The site on this nonstructural protein from Microviridae posed a mixed chemical problem. Nonpolar side chains and small glycines lay among charged and amide groups, spread over helices and a strand. A binder had to cover the greasy parts while offering partners to the polar groups it took away from water.

Target sequence: MKMQVIATRDVVANVYGPPMYVIHLGQSIRGFGDECQRKEKGNVLGEHPEDFELIHLGEWDDETGKFEPLENFKQIASGANYRAVK

Starting minibinder, 93 residues: GLSASAYRDDNGQYYARLEVDPDNVSVEVSLSGEDSEVYLDVSEDRDTAYLYLEADGDDAFLTLYRDGDYVKASVFLDRDDEQTYASFIRRLN

Predicted complex (target, then binder):
Amino acid sequence: MKMQVIATRDVVANVYGPPMYVIHLGQSIRGFGDECQRKEKGNVLGEHPEDFELIHLGEWDDETGKFEPLENFKQIASGANYRAVK
Amino acid sequence: GLSASAYRDDNGQYYARLEVDPDNVSVEVSLSGEDSEVYLDVSEDRDTAYLYLEADGDDAFLTLYRDGDYVKASVFLDRDDEQTYASFIRRLN
Repeated sequence: MKMQVIATRDVVANVYGPPMYVIHLGQSIRGFGDECQRKEKGNVLGEHPEDFELIHLGEWDDETGKFEPLENFKQIASGANYRAVK
Repeated sequence: GLSASAYRDDNGQYYARLEVDPDNVSVEVSLSGEDSEVYLDVSEDRDTAYLYLEADGDDAFLTLYRDGDYVKASVFLDRDDEQTYASFIRRLN
């Protein structure tokens, strides 16, 4: 079974968060959006969503034990979409 | 509220559509290919709608997000290994 490997990227700090594994990339966009909307203290994605992007890093194959990184990482969502409009 | 739908026409083209009812604000994307996948979801509060569409290595990620009287849409399209981003903001009537 192949899983997709994703991470958030803080574009201000220029660092990636811990990689995550999903079976379906579409589910990752929902998960990222839900976190950007969760306005709990300590949740940096919800506090400053405009600083974060969701990045597709590659695939994990559980039959071979290998991670296959993308040649070029791909942005699949932007936290700026959840910034308040006033 | 926000909604999402998808369908395939007789030519094998997939269409996926996010929309804001009753304001008739919508975003639609299509990709063609034999191997395709669609993911559509609307948040419990109907404030966000998500779409992912893939066909033969091309994909698109769409989000509609409602914040009060505003709706914002974003589209990430990866086609032929080139990424395109578009976003819109619109005040609802």

All structures here were computed, and every verdict on binding came from a prediction, not a measurement.

The binder presented a set of strands. Its Y39, Y50 and Y52 lay along the target helix that runs from L25 to Q37, its F61 bridged that helix and target I76, and its F76 covered the target strand. Each step mutated the parent, meaning the best design up to that point.

## Step 1: positions 39 and 47

Y to N at position 39, with D to P at position 47, was disfavored by the calculation. Binder Y39 had rested against target G26 and Q27, while binder D47 had no lasting contact. The variant could not be placed reliably. Asparagine may have covered too little surface, or proline may have disturbed its strand.

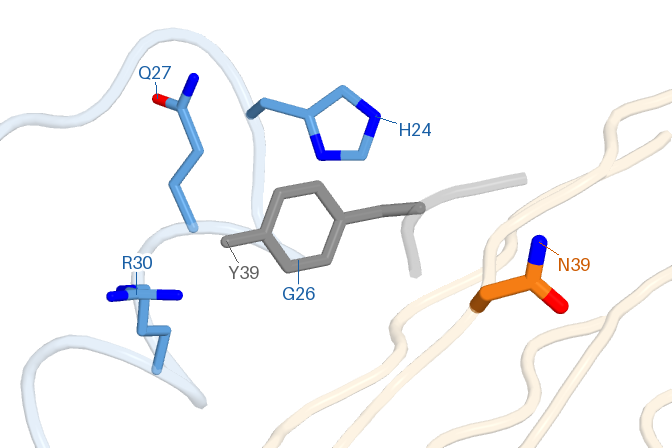
Y to N at position 39, overlaid on the parent's pose, with the old side chain gray, the new one orange, and target H24, G26, Q27 and R30 blue. Here and below, any dashes link polar atoms that lie close in one sampled model; the text goes by what most predictions agree on, which may be fewer bonds.

## Step 2: position 78

D to Y at position 78 came out behind in the prediction. The aspartate, on the binder's seventh strand, had formed a salt bridge with target K74. Neutral tyrosine cannot keep that charge pairing, a plausible cost in this parent, though the model was too uncertain to show what the ring did.

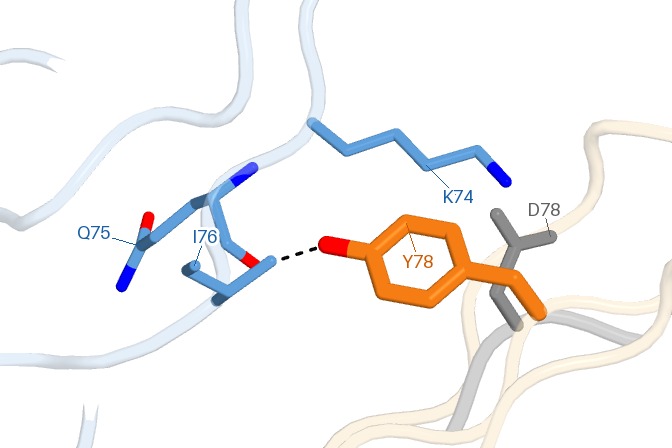
D to Y at position 78, with target K74, Q75 and I76.

## Step 3: positions 72 and 93

K to V at position 72 and N to D at position 93 were together predicted to destabilize the complex. Binder K72 had leaned on target N81, whereas the terminal residue had no regular partner. No dependable arrangement emerged, but valine may have been too short to replace the lysine.

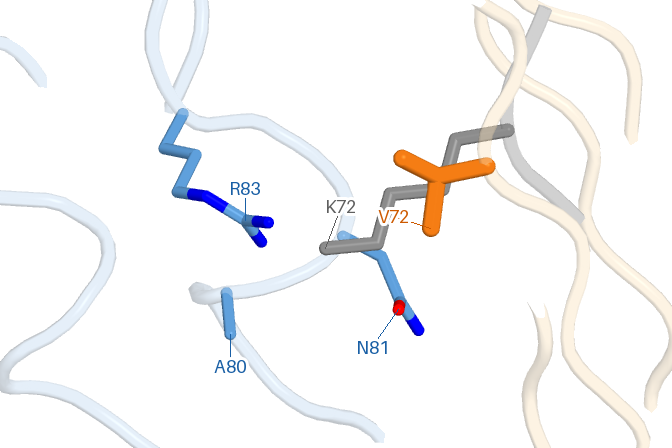
K to V at position 72, with target A80, N81 and R83.

## Step 4: positions 43 and 65

S to D at position 43, with Y to H at position 65, was strongly favored by the calculation, and this variant became the parent. On the fourth strand, serine had only grazed target R30; aspartate formed a salt bridge with it, despite lying near the negative target D34. Binder R46, in a loop, now paired with that D34 and touched target Q37, although it also approached the positive target R30.

On the sixth strand, histidine kept the tyrosine's contact with target Y82 but gave up target Q37 and N81. The interlocking charges offered an attractive explanation for the gain, but neither mutation was tested alone.

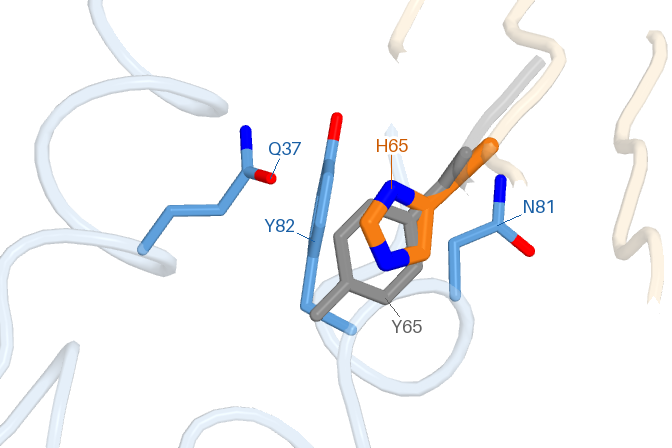
Y to H at position 65, with target Q37, N81 and Y82.

## Step 5: position 46

R to E at position 46 came out far behind in the prediction. The binder's arginine had paired with target D34 and lain against target Q37. The variant had no trustworthy placement, but reversing the charge would put a carboxylate near both target D34 and binder D43, probably trading attraction for repulsion.

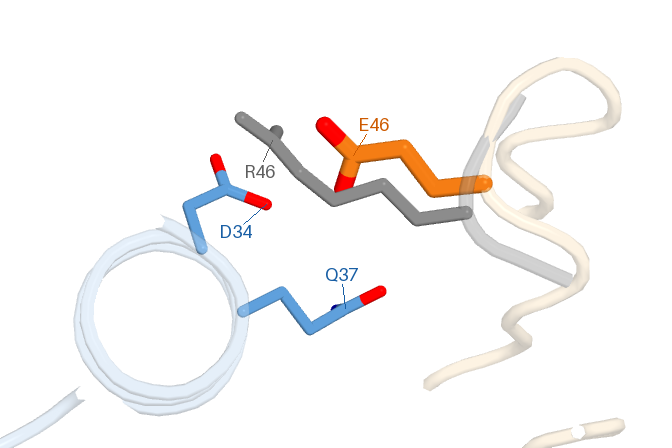
R to E at position 46, with target D34 and Q37.

## Step 6: positions 50 and 65

Y to H at position 50, with H to F at position 65, was predicted to destabilize the complex greatly. Binder Y50, on the fifth strand, had covered target I29, R30 and G33 and hydrogen bonded to target Q37; binder H65 had met target Y82. The new contacts were uncertain. A smaller, more polar ring at 50 or a wholly nonpolar one at 65 could have been responsible.

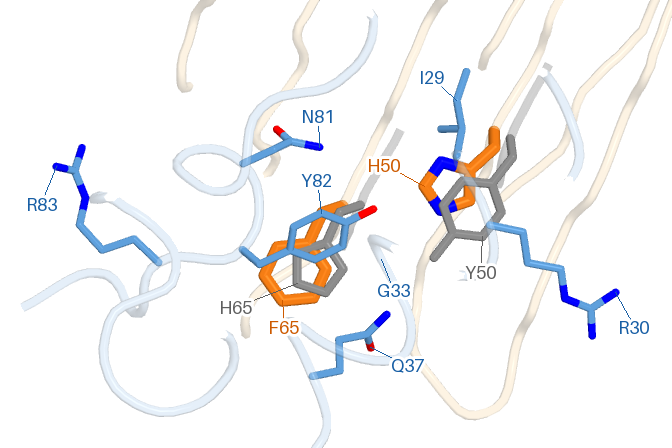
Y to H at position 50 and H to F at position 65, with target I29, R30, G33, Q37 and Y82.

## Step 7: positions 39 and 46

Y to R at position 39 and R to N at position 46 were heavily disfavored by the calculation, which settled on no clear binding geometry. The first replaced the ring over target G26 and Q27 with a positive charge that target R30 might repel. The second removed the charge that had paired with target D34. Either could have hurt.

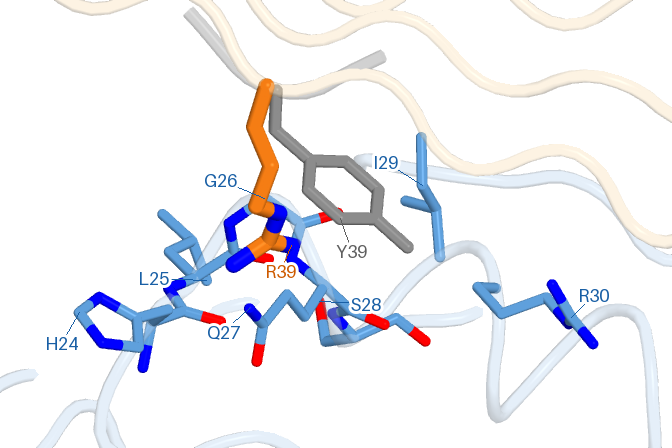
Y to R at position 39, overlaid on the parent's pose, with target H24 through R30.

## Step 8: positions 43 and 61

D to E at position 43, with F to L at position 61, fell far behind in the prediction. Binder D43 had paired with target R30, and binder F61 had spanned target L25, I29 and I76. Without a reliable model, the cause remained an inference: the longer glutamate may have misplaced its charge, or leucine may have underfilled the nonpolar patch.

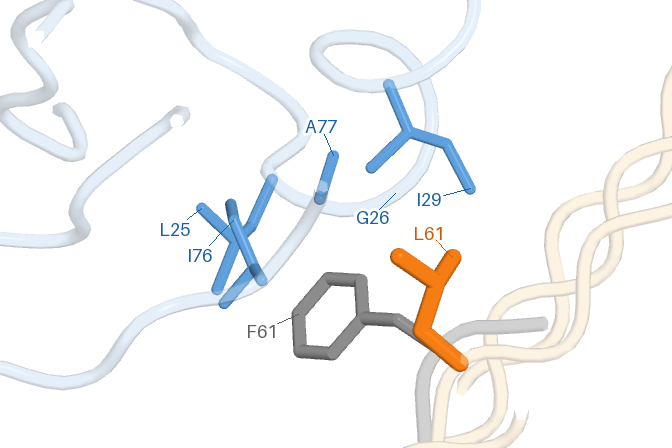
F to L at position 61, overlaid on the parent's pose, with target L25, I29 and I76.

## Step 9: position 46

R to K at position 46 was disfavored by the calculation. Lysine kept the salt bridge to target D34 and the contact with target Q37, but no longer nestled against the aspartate. Its charge also ceased to crowd target R30, evidently without enough benefit. Arginine's broad, flat guanidinium group seemed to contribute shape as well as charge.

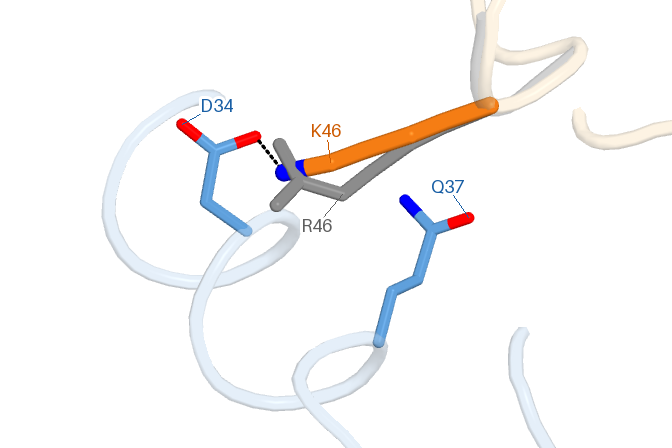
R to K at position 46, with target D34 and Q37.

## Step 10: position 65

H to R at position 65 was predicted to destabilize the complex. Arginine stayed against target Y82 and added hydrogen bonds to target Q37 and the backbone of target N81. However, binder T48 left target Y82, and binder D67 and S74 lost their hydrogen bonds to target V85 and N81, respectively. The long side chain apparently gained its contacts at its neighbors' expense.

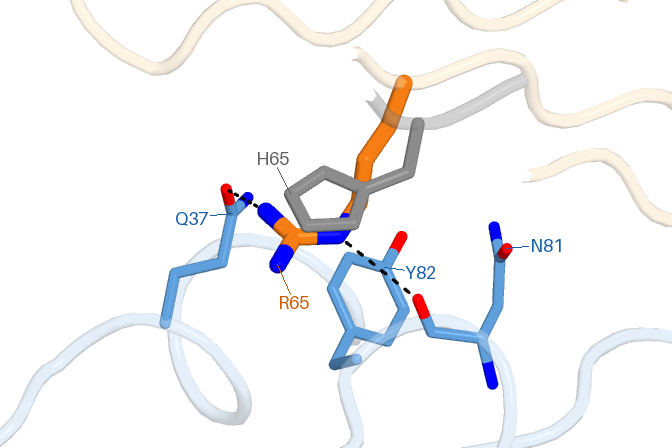
H to R at position 65, with target Q37, N81 and Y82.

## Step 11: positions 78 and 85

D to Y at position 78, with Y to I at position 85, came out ahead in the prediction, and both were carried forward. Binder Y78 gave up the salt bridge but lay along target K74 and Q75, hydrogen bonding to the latter's backbone. Position 85, on the eighth strand, merely shifted a glancing contact from target S78 to Q75. Binder Y52 regained target L25, while binder Y50, F61 and Q83 lost contacts with target Q37, I29 and K74, respectively.

An aromatic ring can suit the hydrocarbon stem of a lysine. Yet the same mutation at 78 had been disfavored alone in step 2, so its value presumably depended on I85 or on the mutations inherited from step 4.

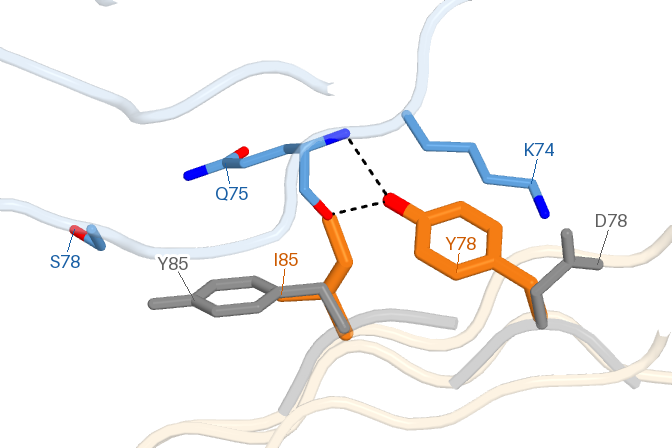
D to Y at position 78 and Y to I at position 85, with target K74, Q75 and S78.

## Step 12: positions 50 and 51

Y to F at position 50, with L to Y at position 51, was strongly disfavored by the calculation. Lacking its hydroxyl, the ring at 50 kept target I29 but exchanged target R30 and G33 for G26. Position 51 lost its faint touch on target I29, and binder Y39, D43 and T48 also shed contacts. Either the missing hydroxyl or the bulkier neighbor may have shifted the sheet against the helix.

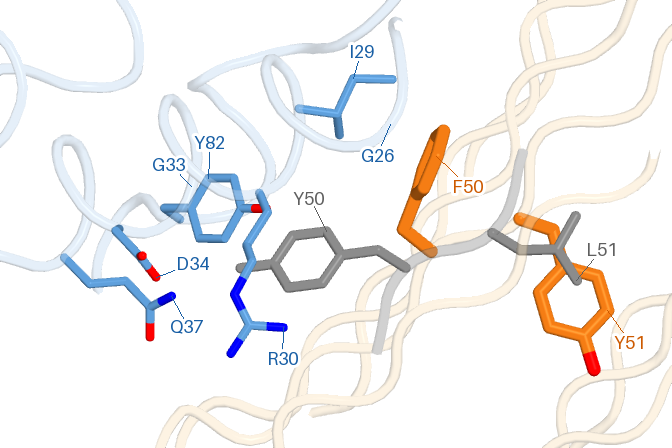
Y to F at position 50 and L to Y at position 51, with target G26, I29, R30, G33 and Q37.

## Step 13: positions 50 and 62

Y to L at position 50 and L to Y at position 62 came out far behind in the prediction. Binder L50 reached target I29 and R30 but not G33, and binder Y62 lacked even the leucine's marginal contact. Binder F61 and H65 gained contacts, but binder R46 and T48 let go of target Q37, and binder D43 fitted less closely against target R30. Lost coverage at 50 and added bulk at 62 were both plausible causes.

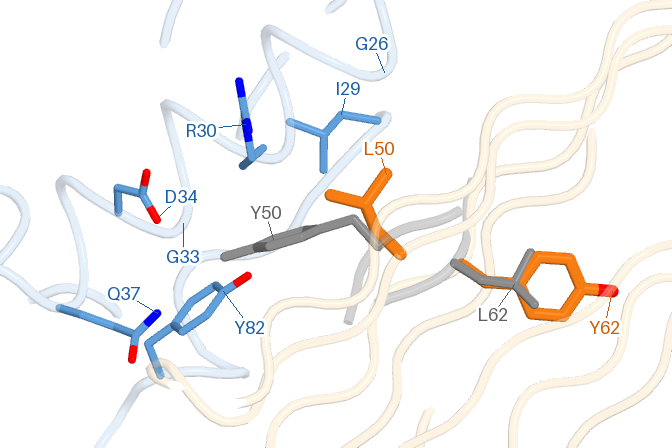
Y to L at position 50 and L to Y at position 62, with target I29, R30, G33 and Q37.

## Step 14: position 62

L to F at position 62 was predicted to destabilize the complex severely. Both residues only brushed target I29, so the contacts did not explain the result. Side chains alternate sides along a strand, and with binder F61 facing the target, position 62 probably pointed into the binder, where a ring might crowd the fold.

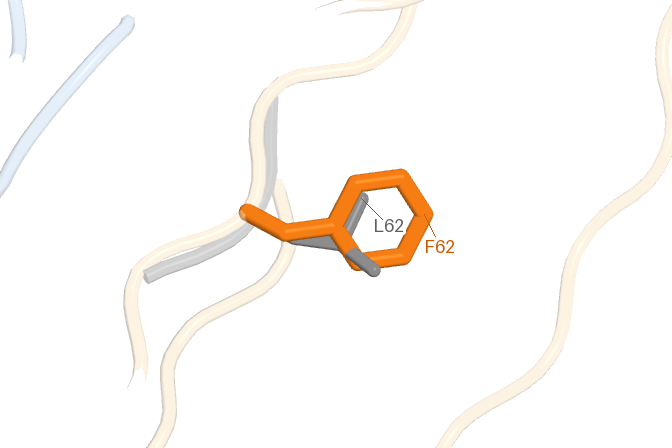
L to F at position 62, with no target residue near enough to be drawn.

## Step 15: position 59

D to N at position 59 came out about level in the prediction, and the parent was retained. The salt bridge from the sixth strand to target K74 gave way to slight contacts with target L25 and K74. That ion pair seemed to add little, as often happens when water competes for the charges.

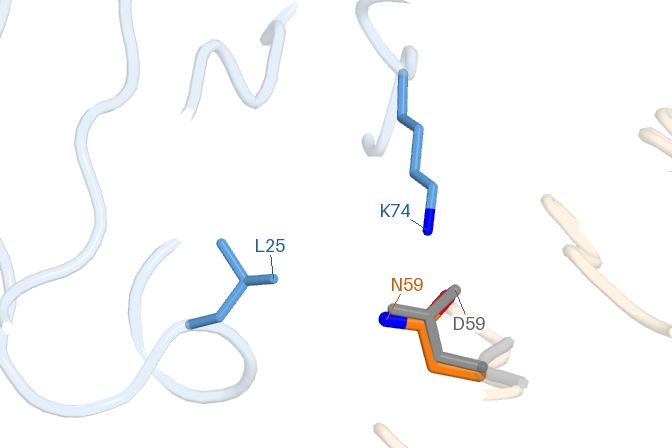
D to N at position 59, with target L25 and K74.

## Step 16: positions 59 and 74

D to Y at position 59, with S to T at position 74, was heavily disfavored by the calculation. Tyrosine replaced the salt bridge to target K74 with packing and a hydrogen bond, while threonine preserved the serine's bond to target N81. Binder F61 recovered target I29, but binder D43 and Y50 lost packing against target R30 and G33, respectively. Extra bulk at either position may have unsettled the fit along the helix.

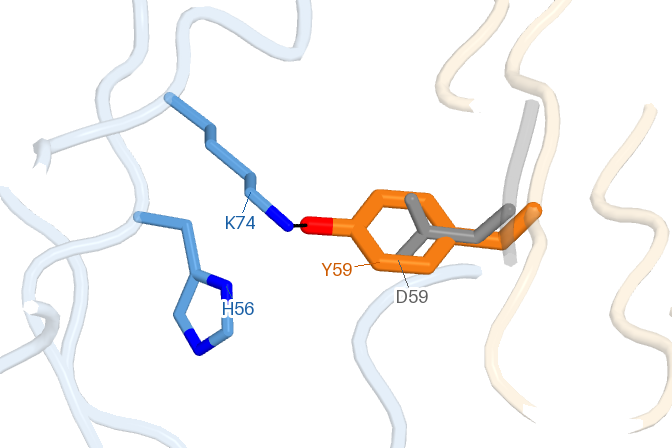
D to Y at position 59, with target H56 and K74.

## Step 17: position 62

L to V at position 62 was predicted to stabilize the complex and was kept. Valine, like leucine, scarcely reached target I29, and binder Y50 lost target G33, so the contacts offered no explanation. A small, beta-branched residue may have suited the strand better, consistent with the poor showing of both aromatic variants here.

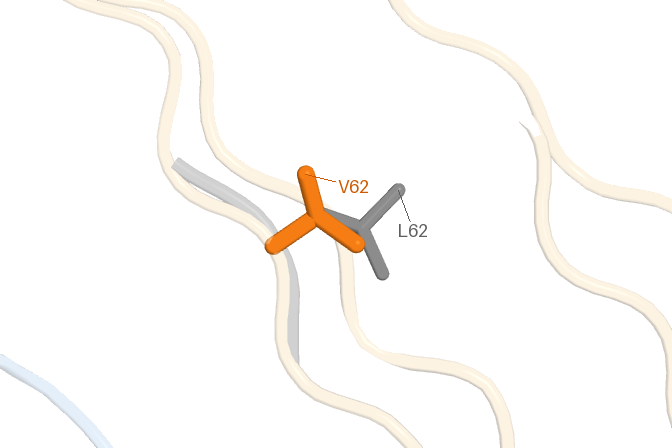
L to V at position 62, with no target residue close enough to appear.

## What the target asked of a binder

The best design overall came from step 17 and stood far ahead of the start in the prediction. It carried D43, V62, H65, Y78 and I85.

Final sequence: GLSASAYRDDNGQYYARLEVDPDNVSVEVSLSGEDSEVYLDVDEDRDTAYLYLEADGDDAFVTLHRDGDYVKASVFLYRDDEQTIASFIRRLN

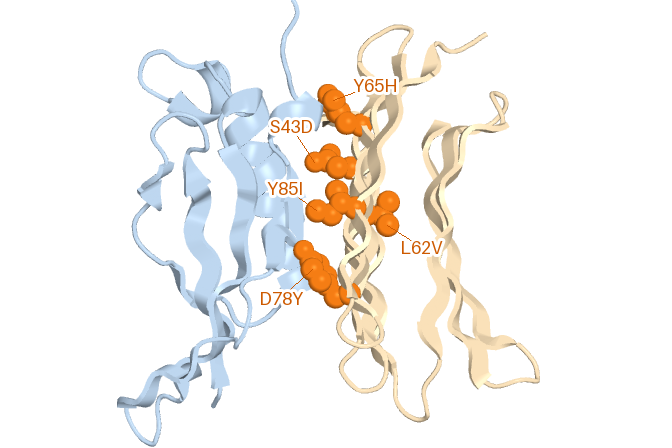
The final complex, with the target pale blue, the binder pale orange and the side chains that differ from the start as orange spheres.

The predictions favored a broad aromatic face: binder Y39, Y50 and Y52 along the target helix, F61 over target L25 and I76, and F76 and Y78 along the target strand. Every replacement at 39, 50 or 61 fell behind, although each came with a second mutation, and Y78 was favored only in combination.

Beside that face, they favored complementary charges, with binder D41 and D43 meeting target R30 and binder R46 meeting target D34. Arginine was preferred to lysine at 46, and histidine to arginine at 65, next to target Y82. Binder E37, T48 and S74 supplied hydrogen bonds to target H24, Q37 and N81, and binder K72 reached the backbone of target R83. The charge at binder position 59 appeared dispensable.

The clearest things to avoid, according to the calculation, were an acid at binder position 46 and an aromatic ring at 62, where the smaller valine was favored even though it hardly met the target.